Interviewer: What is the target?

Designer: A RelE/ParE family toxin from a type II toxin-antitoxin system in Lentisphaerota, possibly just one domain of it. The site spans helices, neighbouring strands and the amino terminus. Structures and binding changes here all come from computer prediction, not laboratory measurement.

Interviewer: The target sequence is MLPHLCNHSQKKFSKEYADIVDELERNGRLSMPTGEKVDSTLFAIRVIQAGNVRVFYVYGKENNIYGLHGYVKKTQQIPAKEKRLAEKIVKLLRKEELL

The starting antibody Fv is VH: QVQLKQSGAELMKPGASVKISCKATGYIFQLYSMEWVKQRPGHGLEWIGEIIAIYDSINYNEKFKGKATLTADTSSNTAYMQLSSLTSEDSAVYYCARRPNLFQINAPRDSGFFWGQGTSVTVSS VL: DIQLTQSPASLSASVGETVTITCRASGNIYKFLAWYQQKQGKSPQLLVYNANRLADGVPSRFSGSGSGTQYSLKINSLQPEDFGNYYCQHYDVLPLTFGGGTKLELK

Predicted structure:
Amino acid sequence: MLPHLCNHSQKKFSKEYADIVDELERNGRLSMPTGEKVDSTLFAIRVIQAGNVRVFYVYGKENNIYGLHGYVKKTQQIPAKEKRLAEKIVKLLRKEELL
Amino acid sequence: QVQLKQSGAELMKPGASVKISCKATGYIFQLYSMEWVKQRPGHGLEWIGEIIAIYDSINYNEKFKGKATLTADTSSNTAYMQLSSLTSEDSAVYYCARRPNLFQINAPRDSGFFWGQGTSVTVSS
Amino acid sequence: DIQLTQSPASLSASVGETVTITCRASGNIYKFLAWYQQKQGKSPQLLVYNANRLADGVPSRFSGSGSGTQYSLKINSLQPEDFGNYYCQHYDVLPLTFGGGTKLELK
């Protein structure tokens, strides 16, 4: 569980998020409404019912999938701060050769 | 291999402050939660708090707010805990421990929690 | 806060016996529970995580089980190196808490 999301309707969030992760594991990908492509590297899980949360994720080596950073969606635009944090984590994962 | 190496034993006077270090190797330091735990004989294990450097996230057990201060230095992969206003109740062994990060969505990334060797703090009366 | 009640507090057993230690949570912790072994003068060592997953390098005679509020650690065919202290710990929500411990002694 991403630790900074623990304060947001934990039980409802955990259930909806787990269901989406199960879908991602089964299908190897998500499609709307549960997932979206953000750019050439980043994707987002969309936890709509339990607080309108977005969780950035990326595909890595050896069929690994990494959840990077989540935020509560309040506007149509992705806040630059939240995306930059996800991009910082991506850079670190590449440096460690996990992507 | 994951290793957490803590600083050595401390003998302190009441009212002083002490800073314990925990140097991490073998993993991506800023992406995992670092836990701090207190153990006194007969009092079991008490969670003090955690720090996750990449998120600038620090969470304290309410019991230890004002007593413990957690910091991290990502350039040296070292976590720190400072204990202030020491009393005899602060005499204990203190551990740092790396908690599994559920970072990898489709499977756990590593084998779980990993503990440092412990740092003994003794506060003279 | 979630409280963990561990039982028994102490247990005497012989080499070759099978023992079970229990951990009861004051609320549902959804299998976010670990078991540790701690020998005198040493740091805790992870045995089981996520209630029933054996940590790397831990002998298969150790097993964990449970769900909801009731959890157990079972040790089959005790060996001399298994005597020591055992703790459960949950990590469902903060604060993280530990059980009071079980001292496993050679009879």

How do we name residues?

Designer: H: and L: mark the antibody's heavy and light chains, each numbered sequentially. Target residues have no prefix.

Interviewer: The first step swaps H:Phe103 to Pro and H:Ile105 to Met, both in CDR-H3. Does binding stay intact?

Designer: No, predicted binding is impaired. Methionine reaches further, to Leu24, Ile45 and Tyr57. Proline keeps the backbone hydrogen bond with Gly67 but gives up the ring's contacts with Tyr66, Ile89 and Leu93, probably the greater loss.

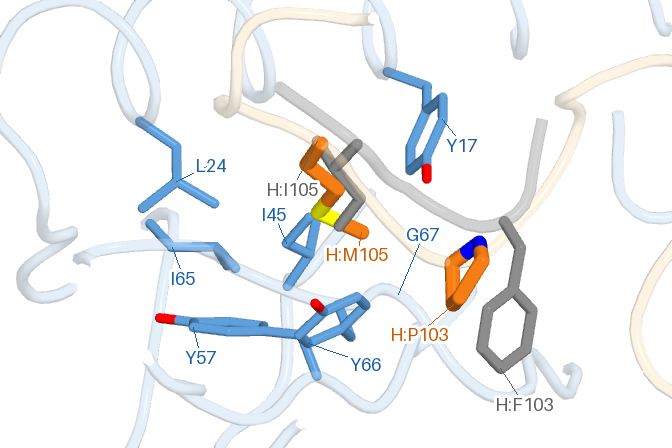
H:Phe103 to Pro and H:Ile105 to Met near Leu24, Tyr66 and Gly67, with old side chains gray, new ones orange and target residues blue. In every panel, a dashed line is a polar contact in that particular model; the text counts only contacts that most of the models share.

Interviewer: Do H:Ile54 to Tyr in CDR-H2, H:Gln104 to Ile and H:Ile105 to Met disrupt association?

Designer: Yes, severely, in the prediction. Originally H:Ile54 rests against Leu85, Lys88 and Ile89, and H:Gln104 hydrogen-bonds to Asn64. The variant finds no reliable placement, so contacts cannot explain it.

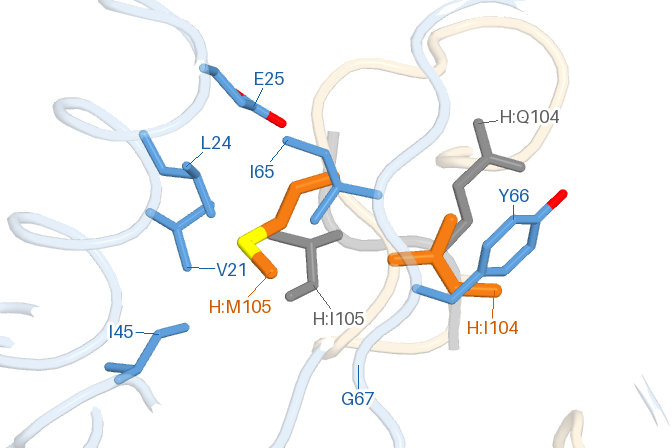
H:Gln104 to Ile and H:Ile105 to Met, with Val21, Ile65 and Gly67.

Interviewer: Are H:Ile54 to Phe, H:Tyr55 to Thr and H:Ile105 to Tyr favourable?

Designer: No, they are predicted to be unfavourable. Phenylalanine keeps isoleucine's partners, but little threonine loses tyrosine's hold on Pro3, His4, Leu68, Leu85 and Ile89. The binder shifts, and H:Tyr105 lacks the old backbone bond with Ile65.

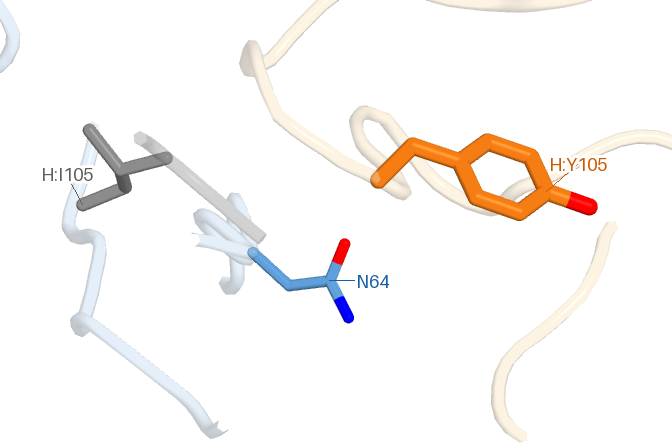
H:Ile105 to Tyr near Asn64, with the old binder overlaid on the new pose.

Interviewer: How do H:Gln30 to Asn in CDR-H1, H:Ile54 to Leu and H:Ile105 to Tyr affect recognition?

Designer: Predicted recognition suffers. The shorter asparagine leaves Leu92, leucine retains only Leu85, and tyrosine sits against Val21 instead of Ile65 and Gly67. Its bulk may again be displacing the loop.

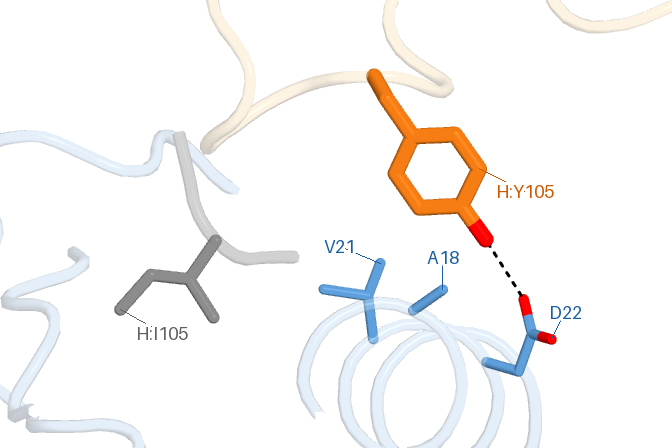
H:Ile105 to Tyr near Ala18, Val21 and Asp22, with the old binder overlaid on the new pose.

Interviewer: Do H:Ile54 to Ala and H:Asp110 to Gly leave binding intact?

Designer: Yes, predicted binding is essentially untouched, so we keep the starting design. Alanine trades helix packing for a backbone hydrogen bond to Lys88, suggesting that isoleucine is dispensable here. Neither residue at H:110 steadily touches the target.

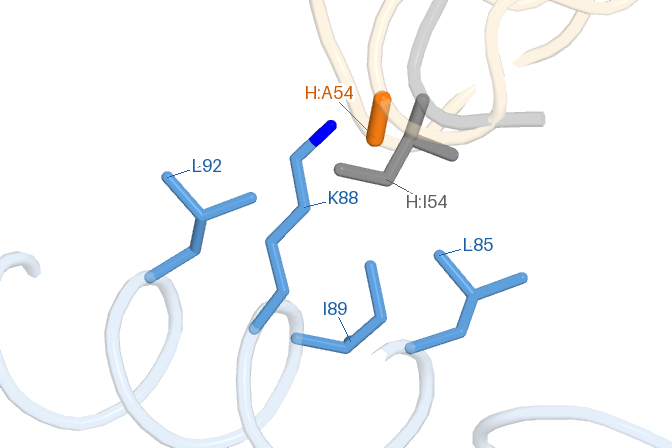
H:Ile54 to Ala beside Leu85, Lys88 and Ile89.

Interviewer: Do H:Leu102 to Ile, H:Asn106 to Ile and H:Pro108 to Gly disturb association?

Designer: No, predicted association is greatly promoted, and this becomes the current lead. H:Ile102 moves from Met1 to Leu2 and His69. Where asparagine bonded to the Asn63 and Ile65 backbone, H:Ile106 nestles against Val21, Leu24, Ile65 and Gly67, pairing its own backbone with Ile65. That greasy patch plausibly prefers a hydrocarbon. Glycine only grazes Asn64 but may let the loop rearrange, and H:Gln104 gains a hydrogen bond to Tyr17.

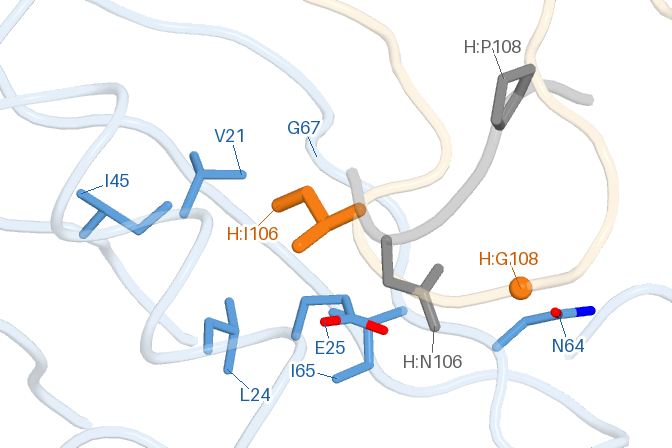
H:Asn106 to Ile and H:Pro108 to Gly near Val21, Leu24, Asn64 and Ile65.

Interviewer: Are H:Ile28 to Ser, H:Leu31 to Ala and H:Ile106 to Gly favourable?

Designer: No, highly unfavourable by prediction. Serine hydrogen-bonds to Glu96 but abandons Leu92 and Leu93, alanine loses Ile89, and glycine vacates the Val21 and Leu24 patch. New polar bonds apparently cannot replace so much hydrophobic packing.

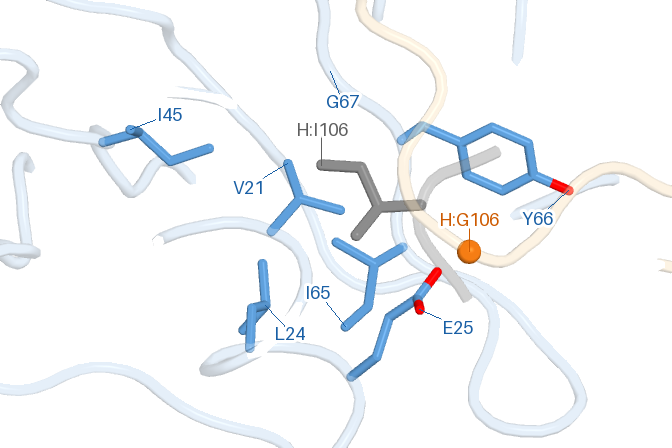
H:Ile106 to Gly near Val21, Leu24 and Glu25.

Interviewer: What do H:Gln104 to Ile, L:Arg53 to Ile and L:Asp92 to Ser do to recognition?

Designer: Predicted recognition suffers badly. H:Ile104 loses the hydrogen bonds to Tyr17 and Gly67, and CDR-L2 loses arginine's contact with oppositely charged Glu25. In CDR-L3, serine still bonds to Ser14, now through backbone, so the other swaps look likelier causes.

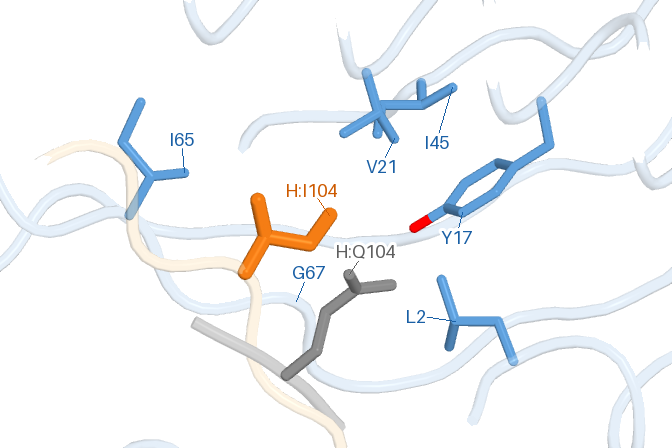
H:Gln104 to Ile near Tyr17, Ile65 and Gly67.

Interviewer: Does binding survive H:Ile102 to Leu and H:Ile106 to Asn?

Designer: No, predicted binding is heavily impaired. Leucine leaves Leu2 and His69 for Pro3, and asparagine leaves Val21 and Leu24 for its old partners. H:Gly108 remains, so glycine alone seems insufficient: one or both isoleucines matter.

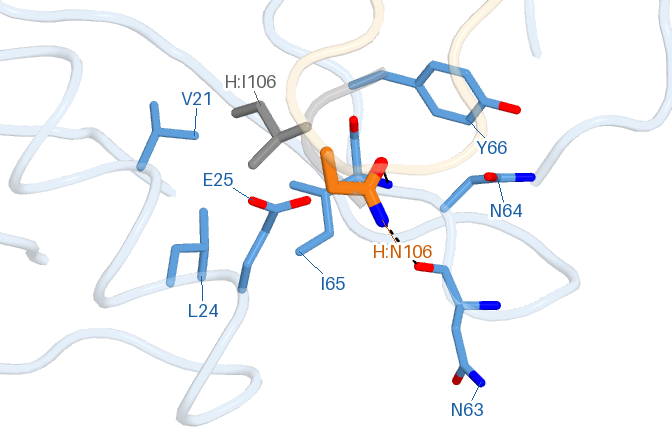
H:Ile106 to Asn near Leu24, Asn63 and Ile65.

Interviewer: Do H:Leu31 to Phe, H:Tyr55 to Arg and H:Gly108 to Met disrupt association?

Designer: Yes, the predicted disruption is large. Phenylalanine exchanges Leu92 for Leu68, and methionine merely brushes Asn64 and Ile65. Arginine preserves the hydrogen bond to His69 but not the ring's packing against His69 and Leu85, so that bond alone may be inadequate.

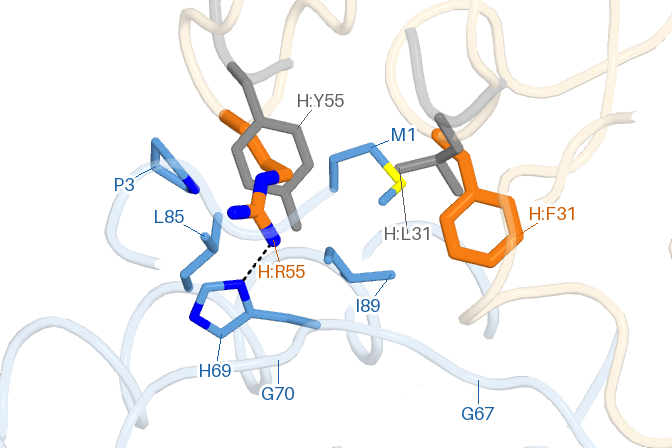
H:Leu31 to Phe and H:Tyr55 to Arg near His69, Leu85 and Ile89.

Interviewer: Are H:Asn101 to Tyr and, in CDR-L1, L:Tyr30 to Phe favourable?

Designer: No, the prediction is unfavourable. H:Tyr101 settles against Met1, which asparagine only skimmed. L:Phe30 stays on the helix but lacks the hydroxyl that bonded to Lys11's backbone, a possible cause.

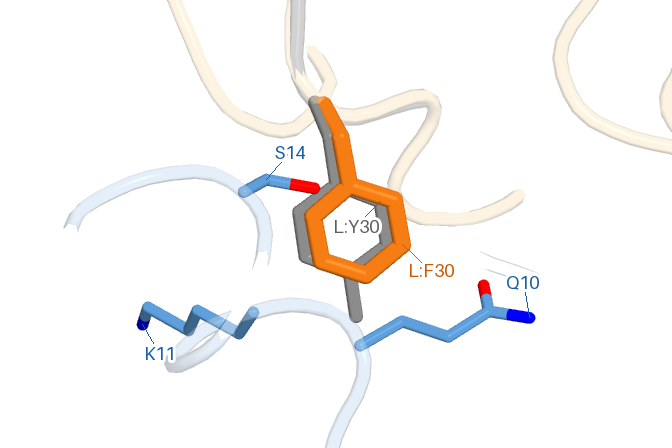
L:Tyr30 to Phe near Gln10, Lys11 and Ser14, with the old binder overlaid on the new pose.

Interviewer: How does recognition respond to H:Ala107 to Pro, L:Asp92 to Ala and L:Val93 to Asp?

Designer: It falls sharply in the model. L:Asp93 leaves Gln10 and forms a salt bridge with Lys11, while L:Ala92 loses the Ser14 bond. Proline has no backbone NH to donate, which probably explains why the pairing with Ile65 disappears.

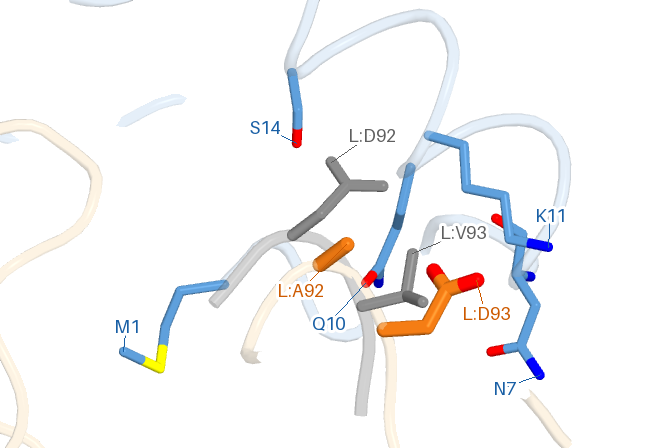
L:Asp92 to Ala and L:Val93 to Asp near Asn7, Lys11 and Ser14.

Interviewer: Do H:Ile28 to Asn and H:Gln104 to Met leave binding intact?

Designer: No, predicted binding is much weaker. Polar asparagine keeps Glu96 but loses Leu92 and Leu93. Methionine preserves the backbone pairing with Gly67, yet lacks the amide that bonded to Tyr17. Either loss could matter.

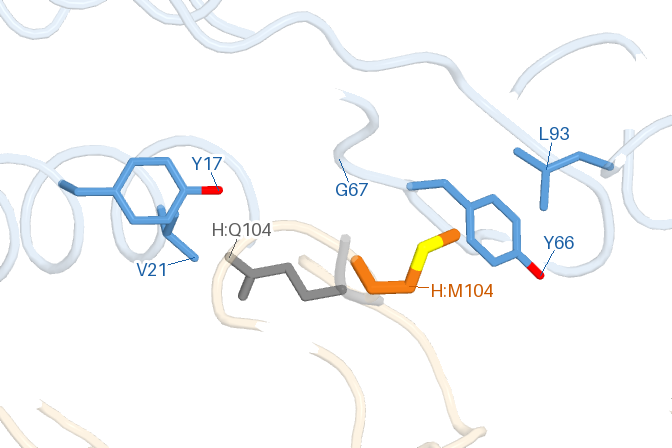
H:Gln104 to Met near Tyr17 and Gly67.

Interviewer: Do H:Ile28 to Arg, H:Phe103 to Leu and L:Arg53 to Leu disrupt association?

Designer: Yes, markedly, as modelled. H:Arg28 makes a salt bridge with Glu96 but loses Leu93, the smaller H:Leu103 misses Ile89, and L:Leu53 lets go of Glu25. The added charge pairing apparently cannot compensate.

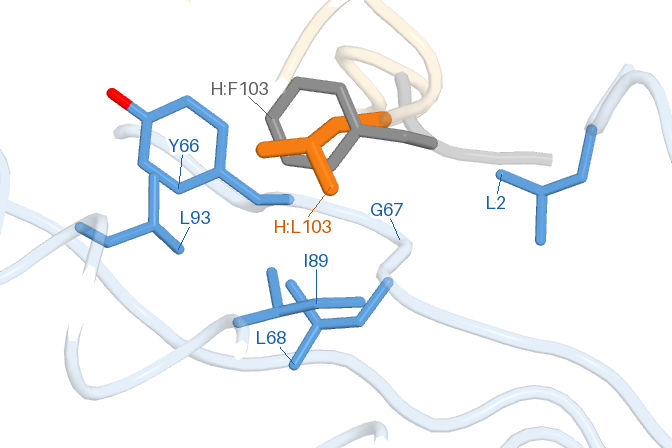
H:Phe103 to Leu among Tyr66, Leu68, Ile89 and Leu93.

Interviewer: Are H:Ser57 to Arg and H:Ala107 to Pro favourable?

Designer: No, they are predicted to be strongly unfavourable. Arginine leans on Pro3, which serine hardly reached. Proline again exchanges Glu25 and the Ile65 backbone bond for Asn64, and the binder shifts. That repetition points to proline without isolating it.

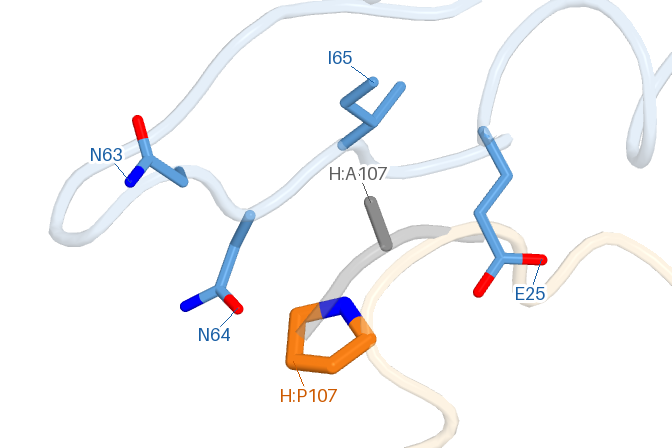
H:Ala107 to Pro near Glu25, Asn64 and Ile65.

Interviewer: What do H:Arg109 to Lys and L:Asp92 to Leu mean for recognition?

Designer: Predicted recognition improves, making this the current lead. Lysine, like arginine, scarcely meets Asn64. Leucine gives up the Ser14 hydrogen bond to lie against Lys11, whose long hydrocarbon stem may suit it. H:Ile102 also gains Phe13. Neither swap can claim sole credit.

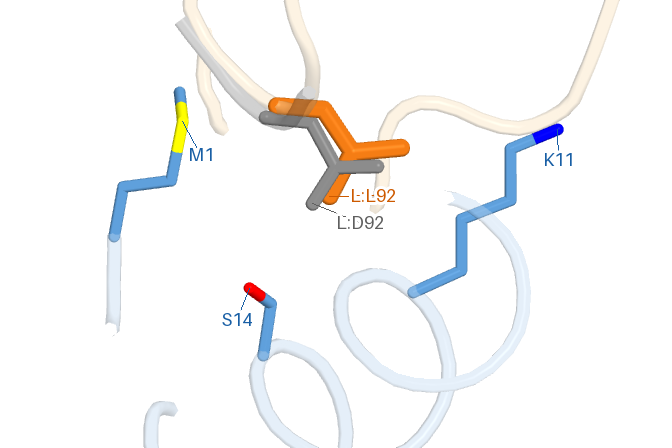
L:Asp92 to Leu near Met1, Lys11 and Ser14.

Interviewer: Do H:Ile102 to Leu, H:Gly108 to Pro and L:Leu92 to Asp leave binding intact?

Designer: No, predicted binding drops steeply. H:Ile102 fits among Leu2, Phe13, Tyr17, Val55 and His69, whereas leucine makes only glancing contact, suggesting that the branching position matters. Proline presses against Asn64 and may stiffen the loop, while aspartate hardly reaches Lys11.

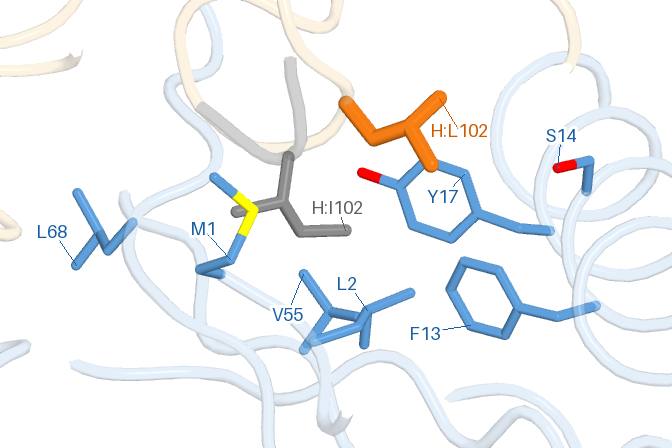
H:Ile102 to Leu near Leu2, Phe13, Tyr17 and Val55.

Interviewer: Which design comes out best overall?

Designer: The one carrying H:Ile102, H:Ile106, H:Gly108, H:Lys109 and L:Leu92. It is predicted to bind far better than the start, with a confidently modelled interface.

Its sequence is VH: QVQLKQSGAELMKPGASVKISCKATGYIFQLYSMEWVKQRPGHGLEWIGEIIAIYDSINYNEKFKGKATLTADTSSNTAYMQLSSLTSEDSAVYYCARRPNIFQIIAGKDSGFFWGQGTSVTVSS VL: DIQLTQSPASLSASVGETVTITCRASGNIYKFLAWYQQKQGKSPQLLVYNANRLADGVPSRFSGSGSGTQYSLKINSLQPEDFGNYYCQHYLVLPLTFGGGTKLELK

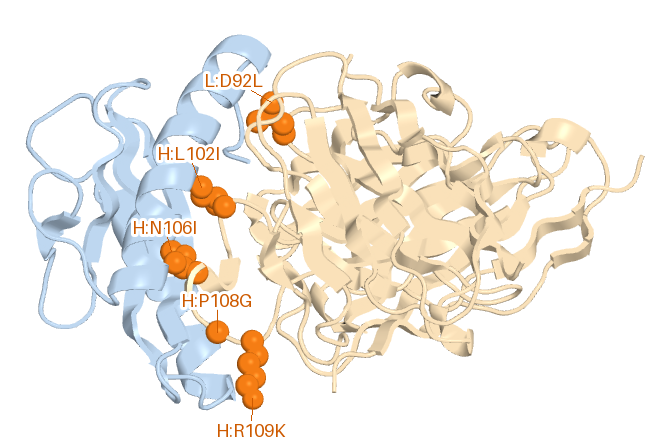
The final complex, with the target pale blue, the binder pale orange and side chains that differ from the start as orange spheres.

Interviewer: What does this target want from a binder?

Designer: The predictions favour a hydrophobic CDR-H3 that pairs backbones with the Ile65 to Gly67 strand. That means isoleucine at H:102 near Phe13 and at H:106 near Val21 and Leu24, phenylalanine at H:103 against Ile89 and Leu93, and glutamine at H:104 bonding to Tyr17. Around it, they favour H:Ile28 and H:Leu31 on the final helix, H:Tyr55 at His69 and L:Leu92 against Lys11.

They discourage proline at H:107, tyrosine at H:105, and shrinking the hydrophobic anchors or trading them for polar or charged groups. Because the swaps come in combinations, each individual preference remains an inference.